# Tuning a nanobody against a Myxococcota monooxygenase

The target is an antibiotic biosynthesis monooxygenase from Myxococcota, or possibly one domain of it: MNEEIVWTLDGDIREGKQDELRALLSRASESVESEEAGTLGWEMFLSEDGTKLHALERYADSKAALAHLGGFAKIAKDFMAMVEVTGFAVYGAASEELRAAIADWQPRYHAPFGGFRR

The binder is a nanobody, which starts as: QVQLVESGGGLVQAGDSLRLSCAASGRRSIFVVMGWFRQAPGKERERVASINFLEPTIDYADSVKGRFTISRDNAKRTLYLQMNTLKPEDTAVYYCAALDLVGDDYWGQGTQVTVSS

The predicted pose of the binder on its target:
Amino acid sequence: MNEEIVWTLDGDIREGKQDELRALLSRASESVESEEAGTLGWEMFLSEDGTKLHALERYADSKAALAHLGGFAKIAKDFMAMVEVTGFAVYGAASEELRAAIADWQPRYHAPFGGFRR
Amino acid sequence: QVQLVESGGGLVQAGDSLRLSCAASGRRSIFVVMGWFRQAPGKERERVASINFLEPTIDYADSVKGRFTISRDNAKRTLYLQMNTLKPEDTAVYYCAALDLVGDDYWGQGTQVTVSS
């Protein structure tokens, strides 16, 4: 049974912060890759005009997603200083514990309906 | 900014129950920890119960285990403390507190709970 959780985050990059954000995300990506075995994908995309961040993140299960939030806390202050979060969407059967942790950001939840992922 | 407002305190008899509420309002945040603290006259503030949302864990002070239950209504942004089998020793001002993901902490102004013999 697929327990994976995918989420996306949309944000506006604050004026003048793109280069600093790139550096922060590069360091964070290295830490996540080395430290979080349950984070299966952690990808950051930039809009063509350079003003918006779109994150695509994949977790082995809800527990792995919770662990990532704990790790993200280390950089959260710097990240929020550079990005204004404007959207948050979750795909998969998130556990009650995960739902509780992210509830205040009012995620848009999407249950499995079809398809596959390799 | 985030504001926390407690309600549900009052005067009750020993053995009674009360349910405290803590409503969060203002800016949306990812809370790492939310909890209840209390301070009786002449004593230091002490933790009563807390939820860590990321581990996740729930912890209680020994003096309230089995009698108090902490919970949260996610949709209402409201933290609860169900207090059963109240004792005069539970008399205190009860405070709601939260720590968010970026490291900021928030405190309510408190609600009085008084348990008479």

The site has two helical stretches, target L66 to M80 and E97 to W105, with Q106 in the adjoining loop. Initially the nanobody's CDR3 lies against the first, CDR1 and some framework residues meet the second, and CDR2 touches both. Numbering is sequential along each chain and follows no antibody scheme.

All structures here are computed models, and every outcome is a prediction drawn from them rather than a measurement. Each mutant is compared with the parent sequence, the best design up to that point.

## 1. F53K

With F53K in CDR2, the mutant ranks far worse. The parent's phenylalanine rests on target A100 and A101, while the lysine version cannot be placed reliably. Alanines offer a small nonpolar surface and no partner for a charge, which probably makes lysine a poor substitute.

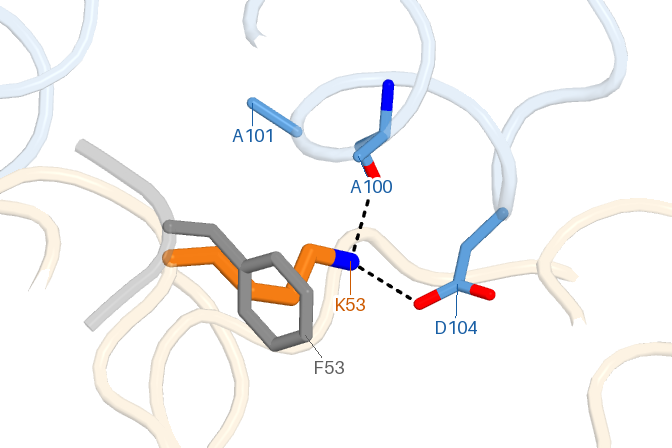
F53K is shown near target A100, A101 and D104, with the old side chain gray, the new one orange and target residues blue. The close-ups each come from a single predicted structure, whose polar contacts are dashed; the text counts only contacts that most of the models share.

## 2. F31M and E55A

F31M in CDR1 and E55A in CDR2 together rank better, and both enter the parent sequence. F31 grazes target A101 and D104, methionine grazes only D104, and position 55 has no consistent contact in either form. Binder R72 gains a salt bridge to target D104 and loses its hydrogen bond to the A100 backbone, while binder S29 loses its backbone hydrogen bond to D104. The benefit may be indirect, and neither change can claim it alone.

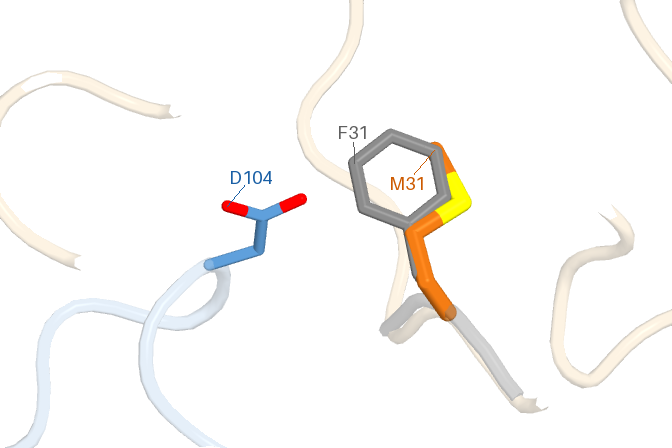
F31M is shown beside target D104.

## 3. F53P and L101V

Pairing F53P in CDR2 with L101V in CDR3 is expected to hurt badly. Proline only skims target A100 and A101, and valine keeps target A73 and A76 but loses leucine's contact with F72. Binder I30 shifts from target I102 to F72. Both changes shrink a hydrophobic side chain, so thinner packing is a plausible cause.

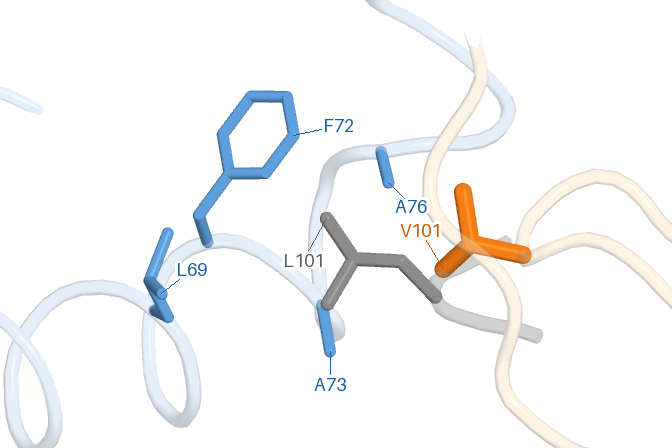
L101V is shown with target L69, F72, A73 and A76.

## 4. F53L

F53L alone ranks lower. Leucine holds target A101 but lets go of A100. Binder R28 picks up a salt bridge to target D104 and R72 regains its bond to the A100 backbone, yet these do not compensate. Hydrophobicity seems insufficient here, perhaps because a flat ring covers both alanines better.

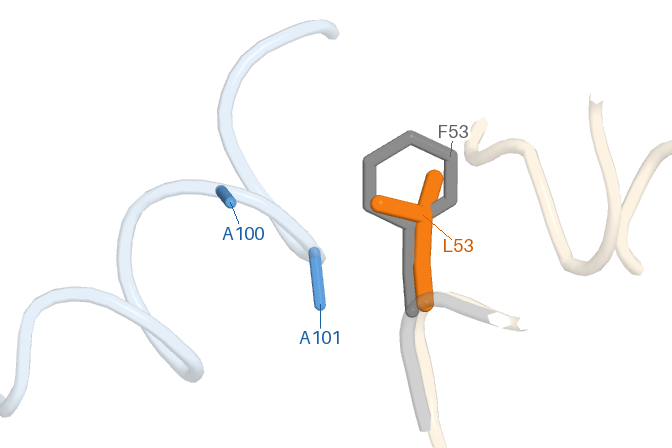
F53L is shown against target A100 and A101.

## 5. I30P and D105T

The mutant carrying I30P in CDR1 and D105T in CDR3 ranks higher and becomes the parent sequence. Proline gives up isoleucine's contact with target I102 but stays on target W105, and binder L101 trades target A76 for that same tryptophan. Binder position 105 has no lasting contact before or after. Proline may stiffen the loop, and losing an aspartate may suit an acidic target, but the two effects are not separated.

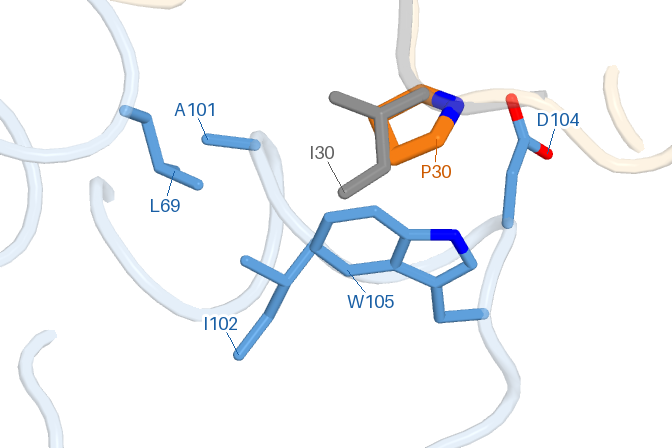
I30P is shown among target L69, A101, I102, D104 and W105.

## 6. P56K and L101H

P56K in CDR2 with L101H in CDR3 ranks far lower. In the parent, P56 lies against target E97 and L101 against target F72, A73 and W105; the mutant yields no trustworthy complex. Lysine could in principle pair with E97, but any such gain may be outweighed by freeing the CDR2 backbone or putting polar histidine on a hydrophobic patch.

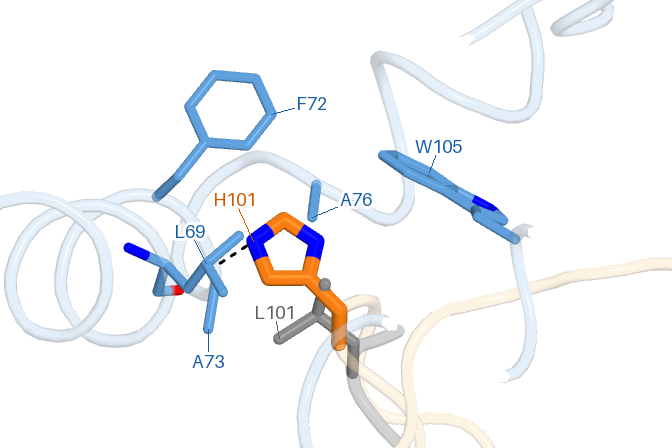
L101H is shown with target L69, F72, A73, A76 and W105.

## 7. R28I and F53Y

A large drop in rank follows R28I in CDR1 with F53Y in CDR2. Tyrosine covers target A100 and A101 as phenylalanine does. Isoleucine still touches target D104 but loses arginine's packing and hydrogen bond with Q106, and binder R77 loses its D104 salt bridge. New contacts from the binder's M31 backbone to D104 and from L101 to target A76 do not rescue it. The lost polar interactions are the more visible suspect, though the hydroxyl may also matter.

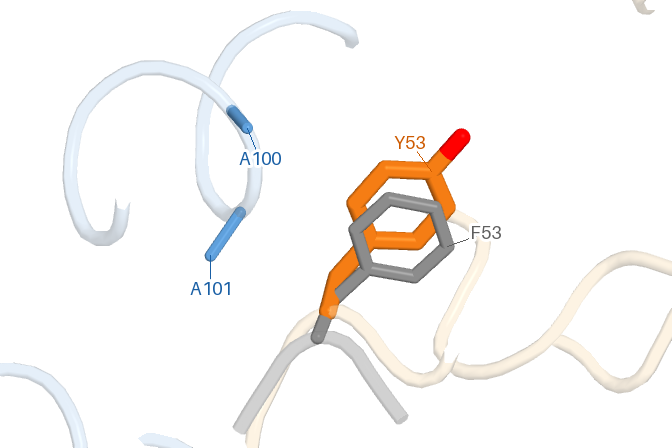
F53Y is shown over target A100 and A101.

## 8. P56N and L101Y

Combining P56N in CDR2 with L101Y in CDR3 is expected to hurt severely. Asparagine keeps proline's contact with target E97. Tyrosine retains target F72 and A73 and adds L69 and A76, but no longer meets W105. Its wider reach may not replace the tryptophan contact, or CDR2 may miss the proline's rigidity.

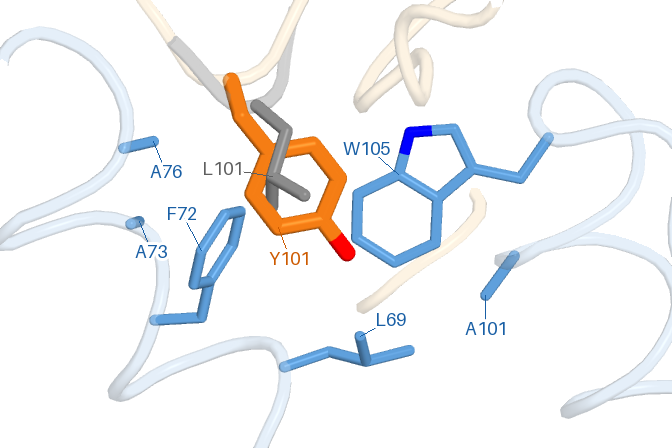
L101Y is shown among target L69, F72, A73, A76, A101 and W105.

## 9. L101V

On its own, L101V in CDR3 ranks worse. Valine stays on target F72 and A73 but exchanges W105 for A76. Being a carbon shorter, it apparently cannot span both aromatic residues as leucine does in this parent.

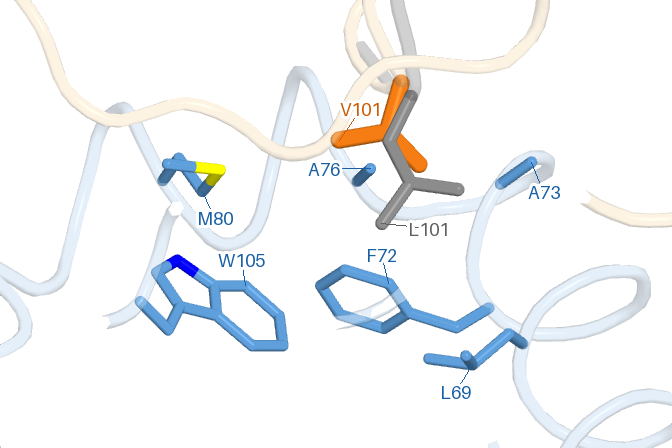
L101V is shown with target L69, F72, A73, A76, M80 and W105.

## 10. P30K and L54T

The mutant with P30K in CDR1 and L54T in CDR2 ranks much worse. Binder P30 normally meets target W105 and L54 meets target L69, but now the model finds no convincing arrangement. Both changes put polar groups at nonpolar contacts, and either could be responsible.

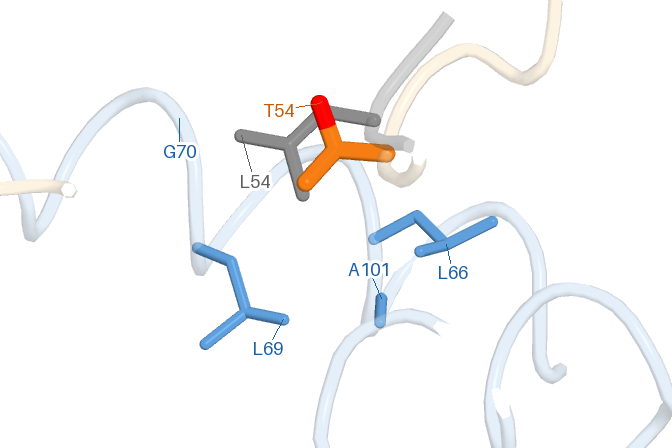
L54T, laid onto the parent's pose, is shown near target L66, L69, G70 and A101.

## 11. L54Y and L101D

L54Y in CDR2 together with L101D in CDR3 ranks far below the parent. The original leucines cover target L69 and the patch of F72, A73 and W105, respectively, and without them the binding geometry is uncertain. Burying a carboxylate against that patch would be costly, so this says little about the tyrosine itself.

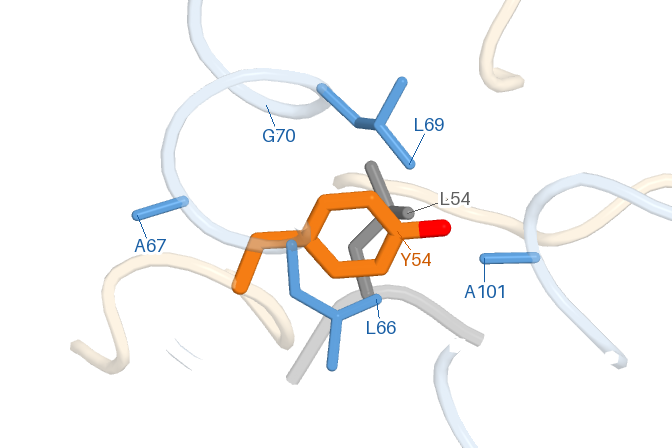
L54Y is shown near target L66, A67, L69, G70 and A101.

## 12. S29T

S29T in CDR1 is expected to help and is carried forward. Serine and threonine both merely brush target D104, so the contacts do not explain the gain. The branched side chain might restrict the loop's shape.

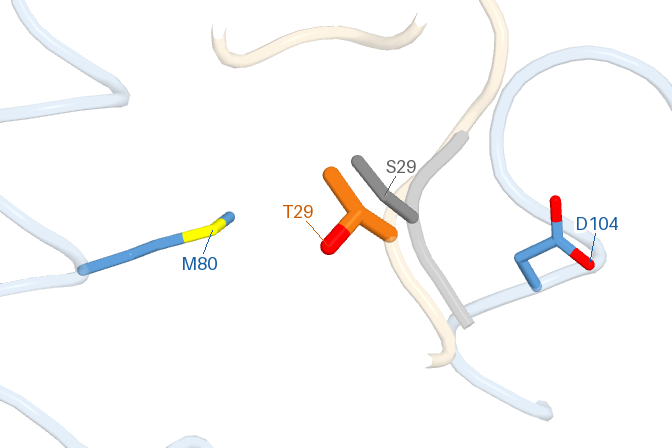
S29T is shown with target M80 and D104.

## 13. P30W

Introducing P30W into CDR1 leaves the mutant ranked far lower. Tryptophan keeps target W105 and also reaches L9, F72 and M80. Binder R28 gains contact with W105, and R28 and T29 add hydrogen bonds to target D104, but binder L101 loses W105. Despite the richer interface, the large ring may crowd out the leucine or disturb a loop shape that proline supports.

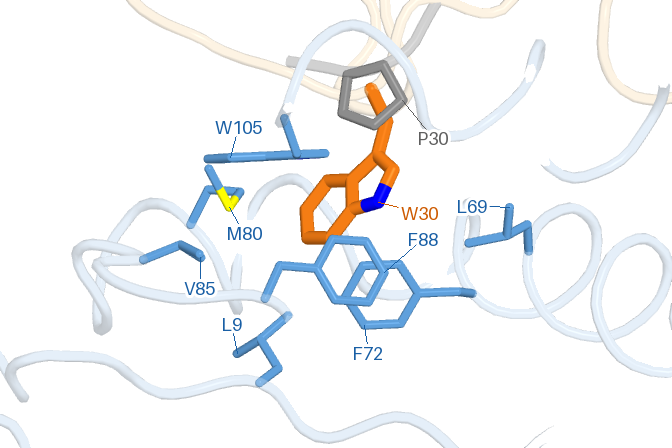
P30W is shown among target L9, L69, F72, M80, V85, F88 and W105.

## 14. R28N and P30F

Two CDR1 changes, R28N and P30F, are together expected to hurt greatly. Asparagine only grazes target D104 and Q106, without arginine's hydrogen bond. Phenylalanine adds target L69 to the W105 contact, while binder L101 slips from W105 to A76. This echoes P30W, although the missing arginine could equally account for the result.

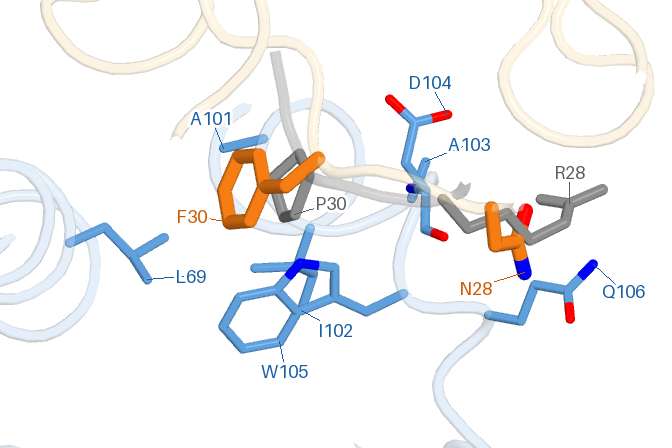
R28N and P30F are shown with target L69, D104, W105, Q106 and their neighbors.

## 15. R28S and L54W

R28S in CDR1 plus L54W in CDR2 ranks much lower. Serine hydrogen-bonds to the target D104 backbone but loses Q106. Tryptophan spreads from target L69 to F72, A73 and A101, bonding to the A101 backbone. Binder P30 and M31 gain contacts with D104, and target A76 passes from binder V102 to L101. The added surface does not pay off, possibly because Q106 is abandoned or the bulky ring shifts the loops.

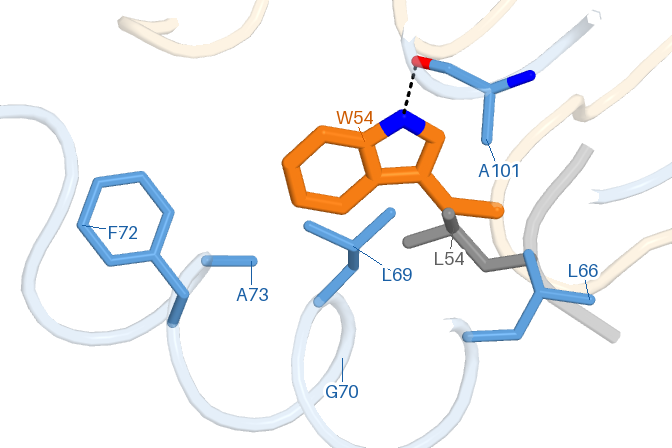
L54W is shown among target L66, L69, G70, F72, A73 and A101.

## 16. P30I and V102S

Reverting CDR1 with P30I while making V102S in CDR3 ranks worse. Isoleucine recovers target I102 alongside W105, and binder L101 moves from W105 back to A76. Valine touches target A76, K77 and M80, whereas serine keeps only K77. Reduced nonpolar cover and the leucine's shift are both plausible costs.

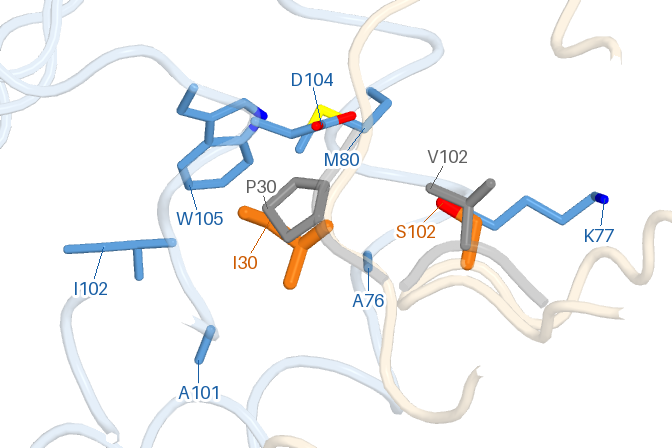
V102S and P30I are shown with target A76, K77, M80, I102, W105 and their neighbors.

## 17. L101P

The single CDR3 change L101P is expected to do great harm. Leucine bridges target F72, A73 and W105, but the proline mutant has no dependable modeled pose. Proline lacks that reach and may also distort the loop.

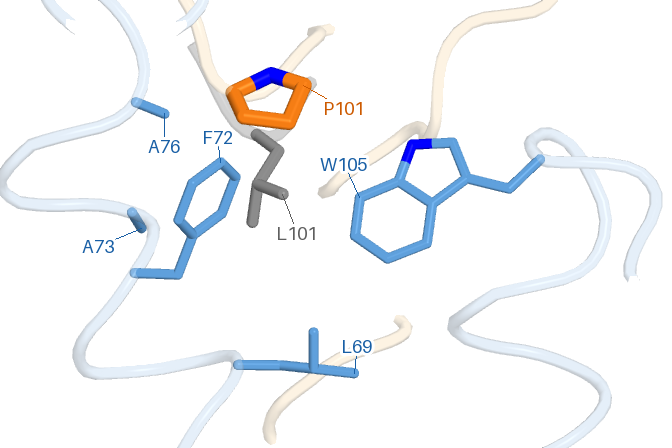
L101P is shown with target L69, F72, A73, A76 and W105.

## 18. R28F and P30D

With R28F and P30D in CDR1, the design ranks far worse. The parent's R28 engages target D104 and Q106 and its P30 sits on W105, while the mutant cannot be positioned with confidence. Removing a positive charge and adding a negative one near D104 is likely unfavorable.

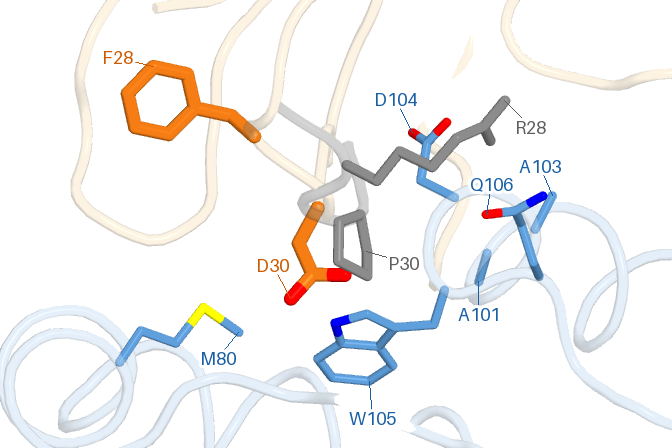
R28F and P30D, laid onto the parent's pose, are shown near target M80, A101, A103, D104, W105 and Q106.

## 19. R28I

By itself, R28I in CDR1 ranks far lower. Isoleucine still touches target D104 and Q106 and adds W105, and binder M31 gains a backbone hydrogen bond to D104. What disappears is the hydrogen bond to Q106, along with a positive charge beside D104, so packing apparently cannot replace arginine's polar end. This change could be enough to explain mutant 7, leaving F53Y unresolved.

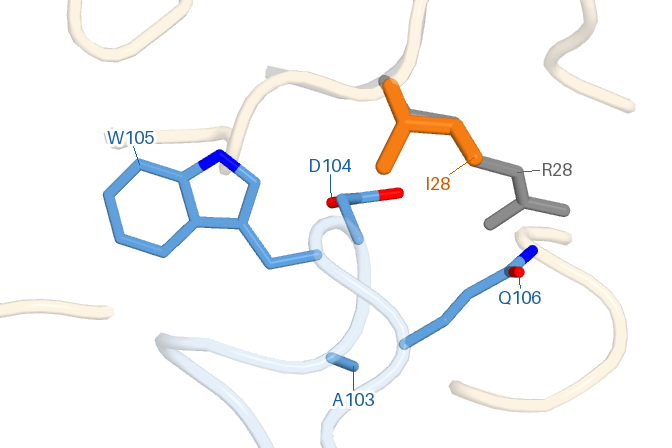
R28I is shown with target A103, D104, W105 and Q106.

## What this target wants

The best design is mutant 12, which carries S29T, I30P, F31M, E55A and D105T: QVQLVESGGGLVQAGDSLRLSCAASGRRTPMVVMGWFRQAPGKERERVASINFLAPTIDYADSVKGRFTISRDNAKRTLYLQMNTLKPEDTAVYYCAALDLVGDTYWGQGTQVTVSS

It ranks far better than the start, and its interface is predicted with confidence.

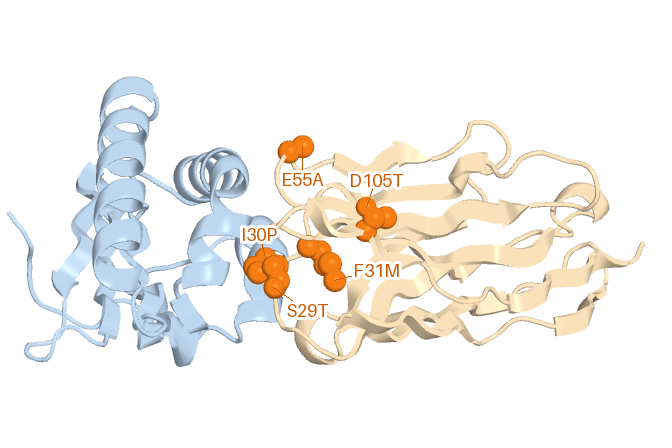
The final complex is shown with the target pale blue, the binder pale orange and the side chains that differ from the start as orange spheres.

The predictions favor well-fitted hydrophobic side chains on the helices. Binder F53 covers target A100 and A101 better than leucine or lysine, and binder L101 spans target F72, A73 and W105 better than valine or proline. Compact P30 shares that tryptophan. Binder L54 on target L69, P56 on E97, and V102 on A76, K77 and M80 also belong to the interface, though each is changed only in combination.

Around target D104 and Q106, the models favor positive, hydrogen-bonding side chains. Binder R28 bonds to Q106, while framework R72 and R77 form salt bridges with D104. R72 also bonds to the target A100 backbone, and binder N74 rests on A100 and A103; these framework positions are never varied.

The predictions argue against replacing R28, putting charges on the nonpolar patches, shortening F53 or L101, and forcing a large ring into position 30. Extra contacts alone do not raise the rank, and the gains here come from modest changes that leave the main anchors in place.